Designing a minibinder against an exonuclease domain-containing protein

How can a small helical protein grip a surface made largely of loops and polar groups? This site on an exonuclease domain-containing protein mixes charged side chains and exposed backbone with a few aromatic rings. A binder must replace the hydrogen bonds these groups make to water while covering what nonpolar surface it can.

Target sequence: MTITGDVVFLDTETTGLDCYDRVWEVAAIRRDMAGRESKLHIQVQHAGSPPPKFREDYDRRFDRSGALPHTAAASALTEFLSGRPHIVGVNPAFDAQMLERLYVDAWVSEAPPWHYHLIDLPAVTIGVLLAHGHEVELPYRSDDLAARVGAPTREEDGTPRYARHTAMGDVLWARDWFDALSLTAWAASEE

Starting binder, 65 residues: GYKKILQMFIELLEKMAEIDPEIQDGLDFVKDMASKDVTDDEFLTVVSEVINWTPRFIDFLKKNA

A model of the two together, with the target as the first chain:
Amino acid sequence: MTITGDVVFLDTETTGLDCYDRVWEVAAIRRDMAGRESKLHIQVQHAGSPPPKFREDYDRRFDRSGALPHTAAASALTEFLSGRPHIVGVNPAFDAQMLERLYVDAWVSEAPPWHYHLIDLPAVTIGVLLAHGHEVELPYRSDDLAARVGAPTREEDGTPRYARHTAMGDVLWARDWFDALSLTAWAASEE
Amino acid sequence: GYKKILQMFIELLEKMAEIDPEIQDGLDFVKDMASKDVTDDEFLTVVSEVINWTPRFIDFLKKNA
Repeated sequence: MTITGDVVFLDTETTGLDCYDRVWEVAAIRRDMAGRESKLHIQVQHAGSPPPKFREDYDRRFDRSGALPHTAAASALTEFLSGRPHIVGVNPAFDAQMLERLYVDAWVSEAPPWHYHLIDLPAVTIGVLLAHGHEVELPYRSDDLAARVGAPTREEDGTPRYARHTAMGDVLWARDWFDALSLTAWAASEE
Repeated sequence: GYKKILQMFIELLEKMAEIDPEIQDGLDFVKDMASKDVTDDEFLTVVSEVINWTPRFIDFLKKNA
């Protein structure tokens, strides 16, 4: 038995990193204790657009007619996150902050529906690497850490494994990264 | 029912955008909403976005004082 309780692999896409920036896409995969998975993928009404580096992907993927107003997005998240599961991701503190903004914008005064203990995959990975006698350099790159424990973002030939910097693509990567950490095969091969 | 209020928000944001061109994104959003019949939930979304732009505009004024 590795972990007891529900986890949610979650990622958001936002209009940027500043205090006025907002979520435009949320993707999540929830896994219960029996290993059953369910998915959430929503887009949210917002002002503005992402920085130029992400603009082409945003223009292609954002569906204005299907995007939810804040209250409907918050309701969908609250239903999906029932029972206060733990969010797993890459820097999930950022995603939690952005989701809290969504709840404030939706005029929801109740506490957010997820458990406040967040699971940061880079931090867990650093702990595992150090415990096995490996060196870790700061600052790190998340792609490099993930690759060291068996969750690279690219195949050997350079082909992307995930649609990186899309909400669902990054959720799929986070899920594989989380699962790779519970396997000991990478530690055995490095000895 | 929300067209008059949305037009008032547009006029406010137009004045702000004359001074801070970064407000244009907020103005474009409200204009898009005002071009159709919005639901109650969509109107609340607009209100929250207008409130969100106020601190941004104040920060712009402080930087350029």

Every structure and outcome here reflects a computed view of the interface, with nothing measured at the bench. All mutations are in the binder, and target residues are always identified as such. Each variant is built on and compared with the current lead, initially the starting binder.

1. Q: Phe29, in the binder's second helix, rests against target His46 and Ala47. Does Phe29Ser tend to improve or spoil binding? A: It is predicted to spoil it, and Phe29 stays. The variant cannot be placed reliably on the target. A small polar serine probably cannot replace the ring's broad contact with this loop.

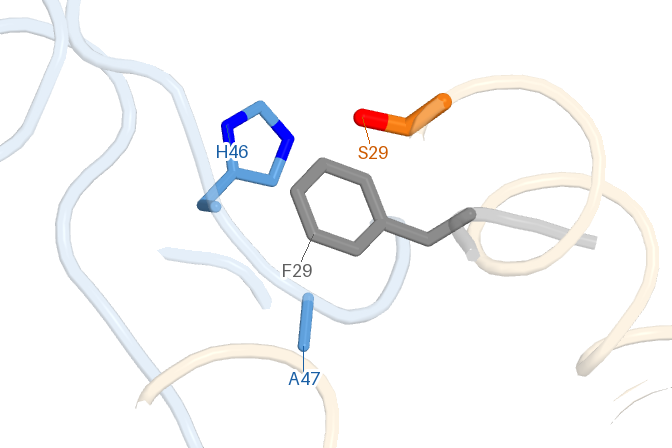
Phe29Ser beside target His46 and Ala47, with the old side chain gray, the new one orange and target residues blue. The close-ups each come from a single predicted structure, whose polar contacts are dashed; a bond that most other predictions lack is treated as absent in the text.

2. Q: Met16, in the first helix, has no consistent contact with the target. Suppose Met16Leu were present: would the binder be poorer? A: No, it is predicted to be about as good as before, and the current lead stands. Leucine makes no consistent contact either, so this conservative hydrophobic swap seems to leave the interface alone.

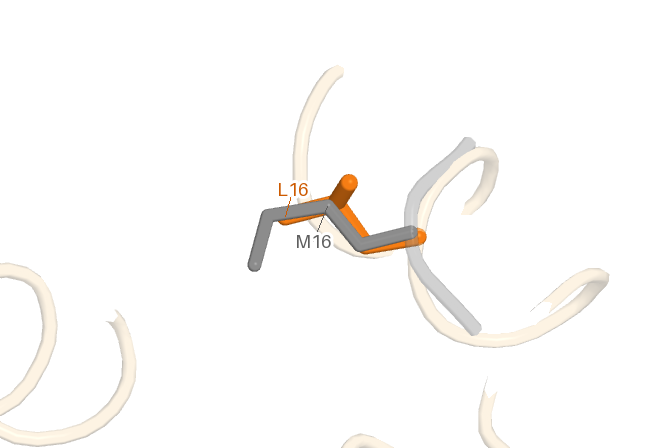
Met16Leu, with no target residue near enough to draw.

3. Q: Met33 in the second helix grazes target Gln45. Glu49 in the third lies against target Ala47 and His70, near the like charge of target Asp105. What does Met33Lys + Glu49Thr do to affinity? A: Predicted affinity decreases, and neither mutation is kept. No dependable binding arrangement emerges. Any relief of charge repulsion is apparently outweighed, but the loss cannot be assigned to either mutation alone.

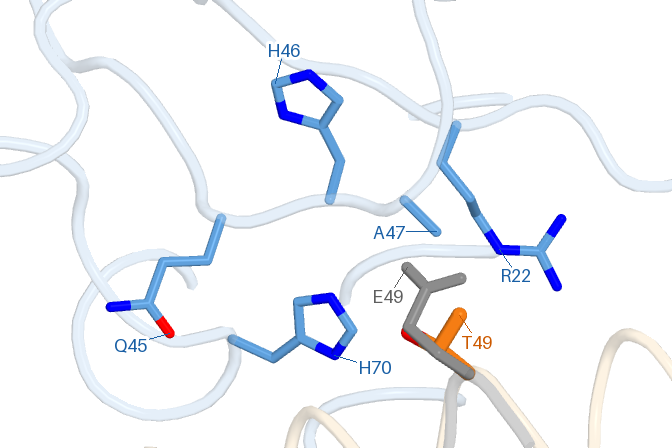
Glu49Thr, with the variant laid onto the earlier design's pose, near target Gln45, His46, Ala47 and His70.

4. Q: Lys31 in the second helix has no stable target partner, while Trp53 in the third covers target Ala47. Does Lys31Glu + Trp53Tyr cost any binding? A: No, it gains predicted binding and becomes the current lead. Tyr53 still covers target Ala47, Glu31 finds no partner, and binder Asp59 gains a hydrogen bond to target Tyr20. The smaller ring may let the helix seat better, though the charge reversal could also contribute.

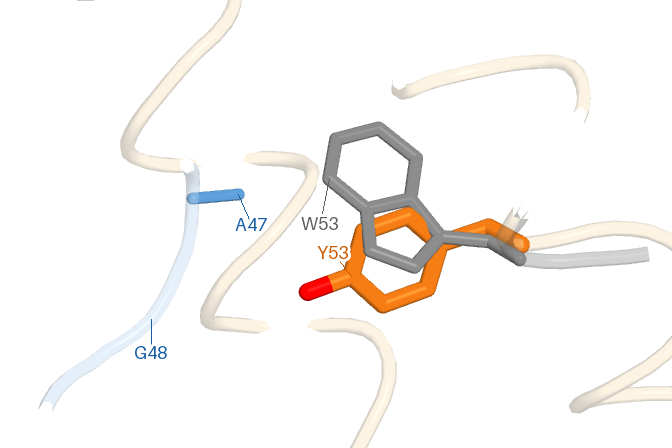
Trp53Tyr beside target Ala47 and Gly48.

5. Q: Pro55, in the third helix, leans on target Tyr20. Would you expect Pro55Met to improve or spoil binding? A: It greatly improves predicted binding and joins the current lead. The backbone of Met55 hydrogen-bonds to target Tyr20, while binder Glu49 loses its packing against target His46. Proline lacks an amide hydrogen and distorts helices, so the gain may owe more to removing it than to methionine itself.

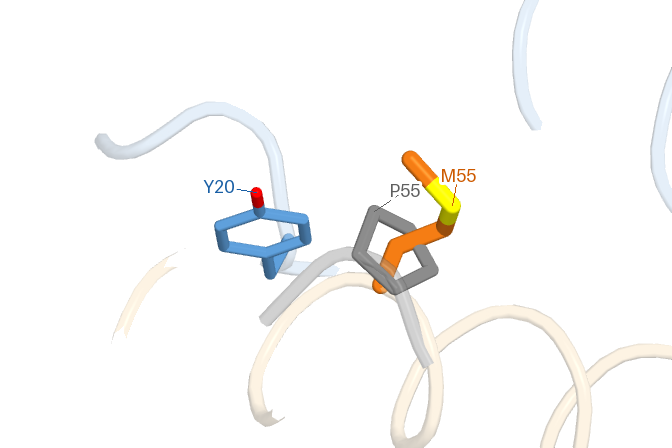
Pro55Met beside target Tyr20.

6. Q: Binder Tyr53 sits against target Ala47. With Tyr53Val, would the binder be poorer? A: Yes, it is predicted to be poorer, so tyrosine stays. Valine only brushes target Ala47, binder Ile51 leaves target Trp107, and binder Asn52 loses its packing and hydrogen bond with target Tyr20. New contacts with target Gln45, His46 and Ser49 do not compensate. The short, branched side chain probably changes how the helix sits.

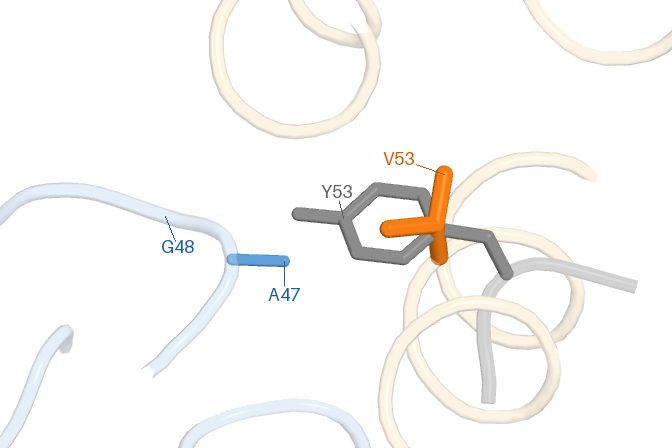
Tyr53Val beside target Ala47 and Gly48.

7. Q: Arg56, in the third helix, lies along target Tyr20. How does Arg56Tyr affect affinity? A: Computed affinity falls sharply, and arginine is retained. Tyr56 still meets target Tyr20, but binder Asp59 no longer packs against that ring. A flexible, positive side chain plausibly suits this aromatic residue and its acidic neighbors better than a second ring does.

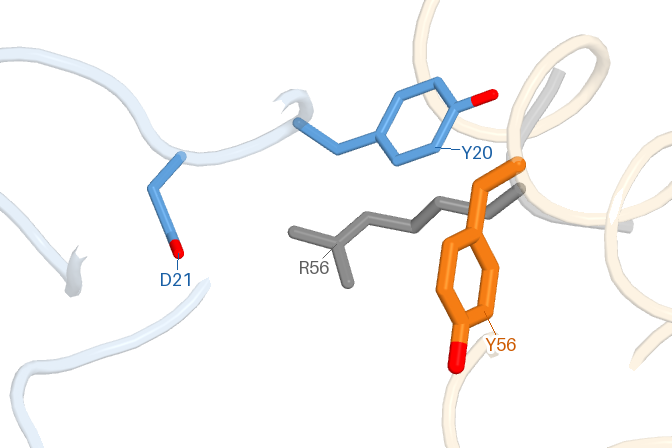
Arg56Tyr beside target Tyr20 and Asp21.

8. Q: Neither Met8 in the first helix nor Val38 in a binder loop regularly touches the target. Does Met8Leu + Val38Ile cost anything? A: No, predicted binding holds, although the current lead is not replaced. Both new residues also stay out of the interface, and their similar hydrophobic character probably makes them easy to accommodate.

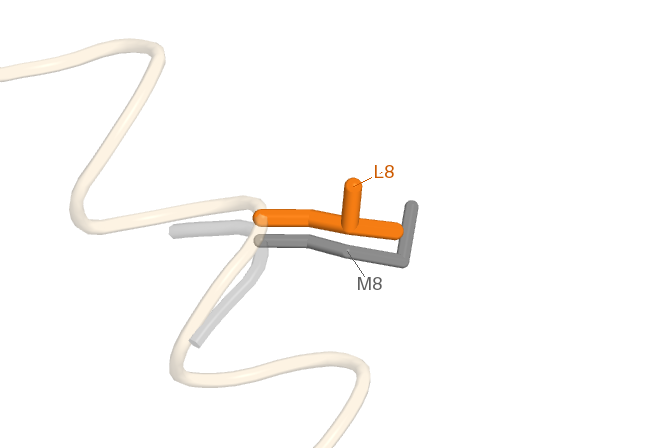
Met8Leu, with no target residue within drawing range.

9. Q: Binder Met8, Glu22 and Val38 lack stable target contacts, while Gly26, in the second helix with Glu22, skims target Ala47. Does Met8Leu + Glu22Lys + Gly26Ala + Val38Ile tend to improve or spoil binding? A: It improves predicted binding, and all four mutations enter the current lead. The contacts are essentially unchanged and do not explain why. Since Met8Leu + Val38Ile is neutral by itself, the other pair is the likelier source: alanine may steady the helix, or lysine may improve the charge balance.

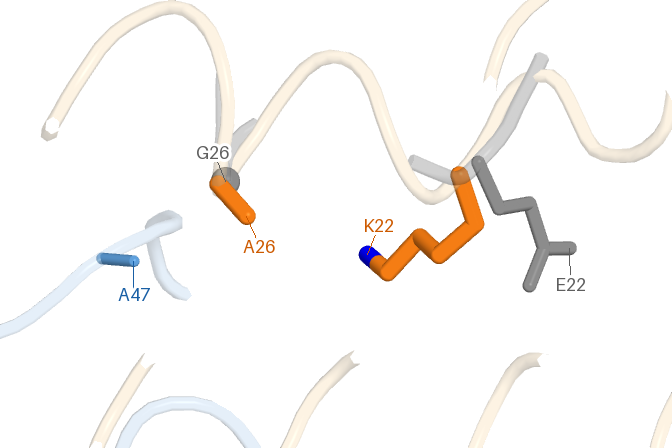
Gly26Ala and Glu22Lys, shown with target Ala47.

10. Q: Binder Glu49 now nestles against target His46 and Ala47, hydrogen-bonding to the latter's backbone. Suppose Glu49Ser were present: would binding suffer? A: No, it is expected to be about as good, and the current lead keeps Glu49. Serine just reaches target His70. Binder Met33 gains packing against target Gln45, while binder Asn52 loses it against target Arg22. The glutamate's contacts may do little more than repay the cost of partly burying its charge.

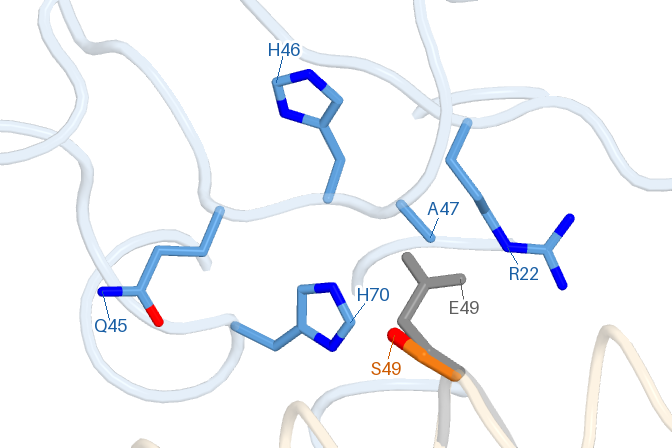
Glu49Ser among target Arg22, Gln45, His46, Ala47 and His70.

11. Q: Binder Glu49 contacts target His46 and Ala47, and binder Tyr53 shares that alanine. What is the effect of Glu49Leu + Tyr53Met on affinity? A: Modelled affinity drops steeply, and the pair is discarded. Leu49 keeps the packing without the hydrogen bond, and Met53 has no lasting contact. Binder Phe29 comes away from target His46 and Ala47, and binder Glu42 loses its hydrogen bond to target Gln45. Losing the ring is a plausible cause, given Tyr53Val, but leucine may share the blame.

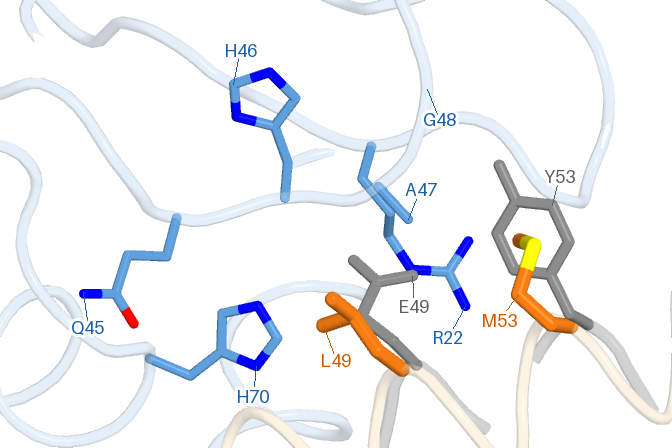
Glu49Leu + Tyr53Met near target Gln45, His46, Ala47 and Gly48.

12. Q: Binder Met16 still lies outside the interface. Does Met16Gln carry a cost in binding? A: No cost is predicted, and the current lead is unchanged. Glutamine does not engage the target either. With leucine also tolerated, this position seems to have little influence on recognition.

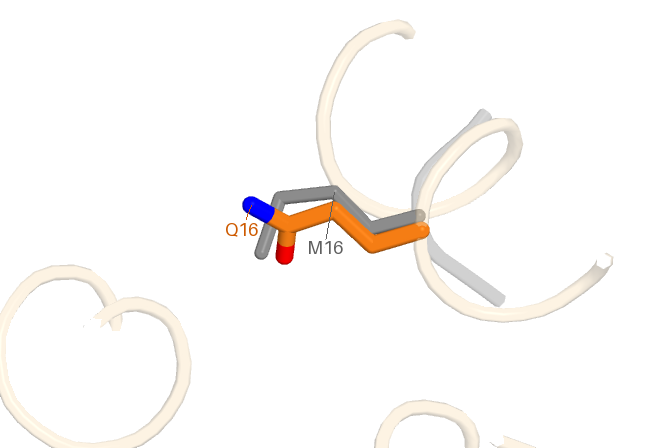
Met16Gln, with no target residue close enough to show.

13. Q: Ile23, in the second helix, makes no persistent target contact. Is Ile23Met likely to improve or spoil binding? A: It seems to do neither in the prediction and is not carried forward. Met23 stays off the target, although binder Arg56 gains a hydrogen bond to the backbone of target Tyr20 and a salt bridge with target Asp21. Such polar contacts compete with water, which may limit their net value.

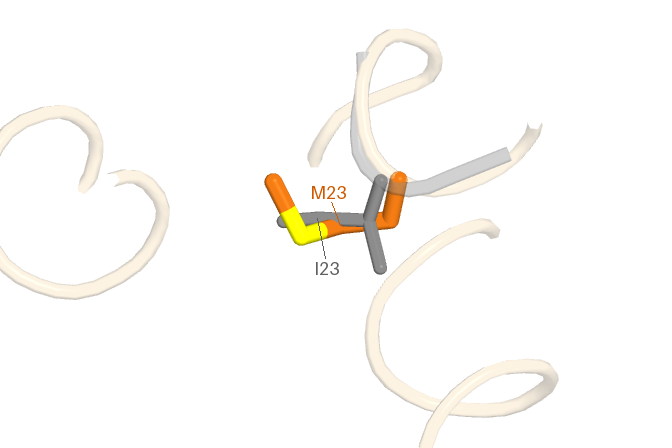
Ile23Met, with no target residue near enough to appear.

14. Q: Binder Phe29 now spans target Gln45, His46 and Ala47. Ser48, in the third helix, fits against target Asp105 and hydrogen-bonds to its backbone and to target Trp107. Would Phe29Ile + Ser48Arg make a poorer binder? A: Yes, a far poorer one is predicted, and both mutations are dropped. The variant has no clearly defined placement on the target. Isoleucine may cover the loop inadequately, and arginine may be too large for serine's place, but their effects are not separated.

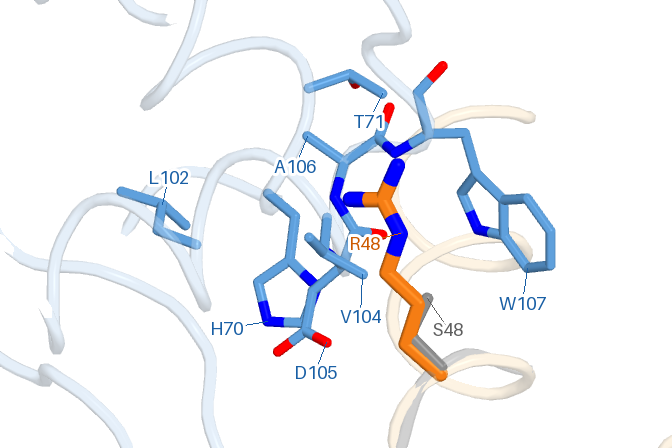
Ser48Arg, with the variant laid onto the earlier design's pose, near target His70, Asp105 and Trp107.

15. Q: Early in the third helix, Asp41 and Glu42 both touch target Pro69 and hydrogen-bond to target Thr71 and Gln45, respectively. How does Asp41Asn + Glu42Asp affect affinity? A: There is no discernible effect on predicted affinity, so the current lead remains. Both hydrogen bonds survive. Asp42 no longer packs against target Pro69, while binder Thr45 gains a hydrogen bond to target Gln45. Hydrogen bonding may matter more here than exact charge or length.

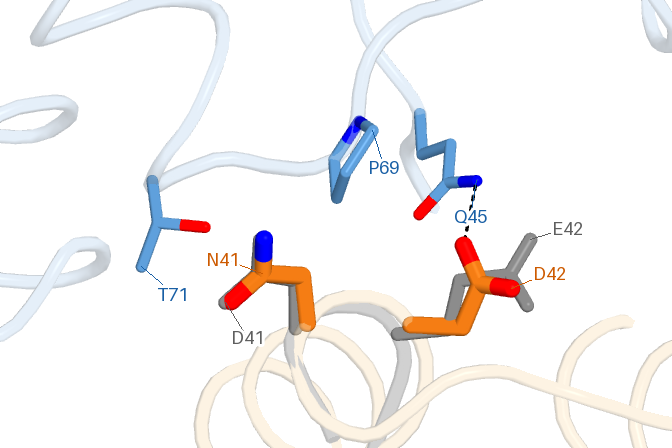
Asp41Asn + Glu42Asp beside target Gln45, Pro69 and Thr71.

16. Q: Binder Glu49 meets target His46 and Ala47, while binder Arg56 rests on target Tyr20 and now forms a salt bridge with target Asp18. Does Glu49Met + Arg56Gln cost any binding? A: Yes, predicted binding weakens, and neither is kept. Both new side chains preserve the packing, but the salt bridge and the hydrogen bond to target Ala47 disappear, as does the packing of binder Asn52 against target Arg22. Since position 49 tolerates serine, losing arginine is the likelier cause, though methionine is not cleared.

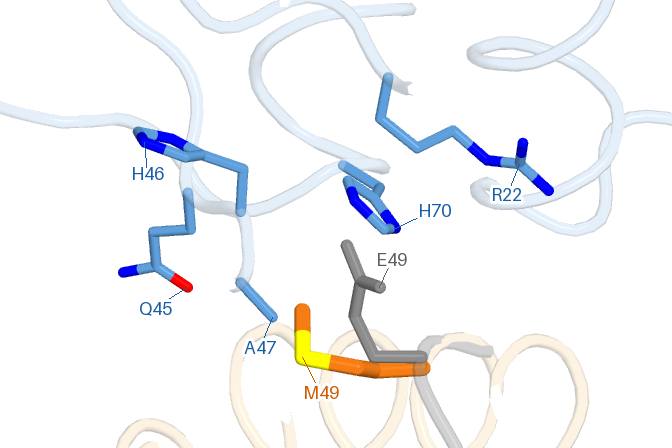
Glu49Met among target Arg22, Gln45, His46, Ala47 and His70.

17. Q: Asp25, in the second helix, lies against target Gly48. Does Asp25Ala tend to help or harm binding? A: It is predicted to do neither, and Asp25 stays. Alanine makes only glancing contact with target Ala47 and Gly48, which suggests that the aspartate's packing contributes little.

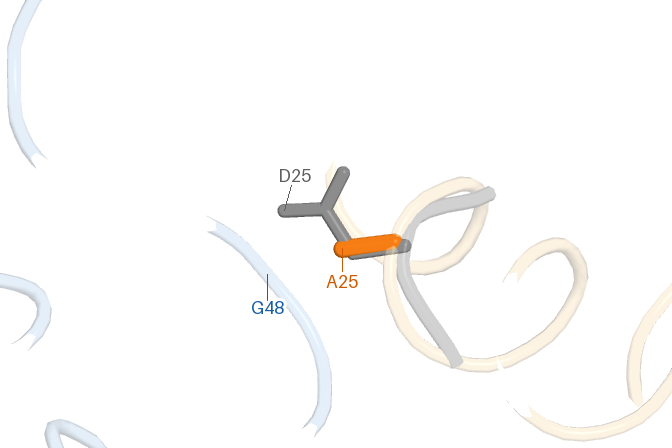
Asp25Ala beside target Gly48.

18. Q: Binder Ala26 lightly touches target Ala47. Suppose Ala26Tyr were present: would the binder be poorer? A: Yes, it is predicted to be much poorer, and alanine is retained. Tyrosine presses against target Ala47 and Gly48, but binder Phe29 loses contact with target Gln45. Binder Glu49 gives up its hydrogen bond to target Ala47 and lies against target His70, near the negative charge of target Asp105. The bulky ring probably pushes its neighbors out of position.

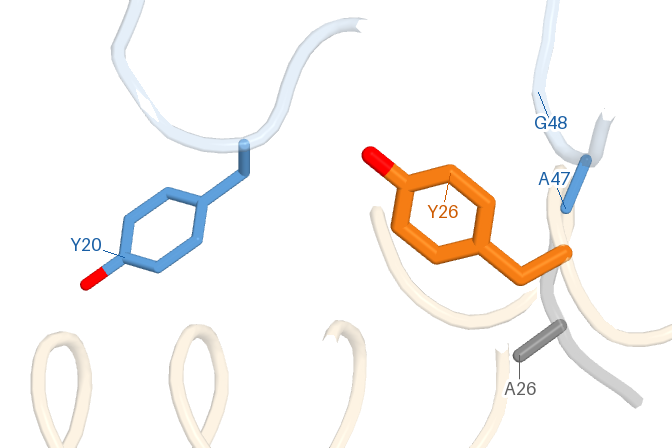
Ala26Tyr beside target Tyr20, Ala47 and Gly48.

The best design overall is variant 9, which is predicted to bind far better than the start and has a confidently modelled interface. It carries Met8Leu + Glu22Lys + Gly26Ala + Lys31Glu + Val38Ile + Trp53Tyr + Pro55Met.

Final sequence: GYKKILQLFIELLEKMAEIDPKIQDALDFVEDMASKDITDDEFLTVVSEVINYTMRFIDFLKKNA

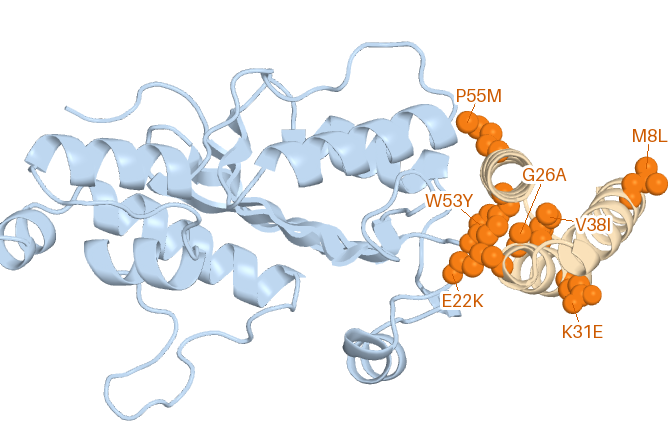
The whole final complex, with the target pale blue, the binder pale orange and side chains that differ from the start as orange spheres.

For this target, the predictions favor aromatic cover of the loop around target Ala47, supplied by binder Phe29 and Tyr53, with a small residue at binder position 26. Near target Tyr20 they favor methionine over proline at binder position 55, probably for helix shape, since Met55 is not among the final contacts. They also favor binder Arg56, which lies on that tyrosine and pairs with target Asp18, while binder Asn52 and Asp59 add hydrogen bonds to the same loop.

The rest of the third helix provides polar side chains at positions 41 and 42 for target Thr71 and Gln45, and small hydroxyl-bearing ones at 45 and 48 for the backbone of target His70 and Asp105. Hydrophobic binder Leu44 and Ile51 meet target Trp107, and binder Asp32 in the second helix pairs with target Arg64. These roles rest on modelled contacts, as none is tested alone.

Binder positions 8, 16, 23, 25 and 38 accept the substitutions tried, and position 49 accepts serine, though its other replacements appear only in pairs that fare worse. The predictions argue against removing the rings at binder positions 29 and 53, replacing Arg56, or adding bulk at 26 and possibly 48.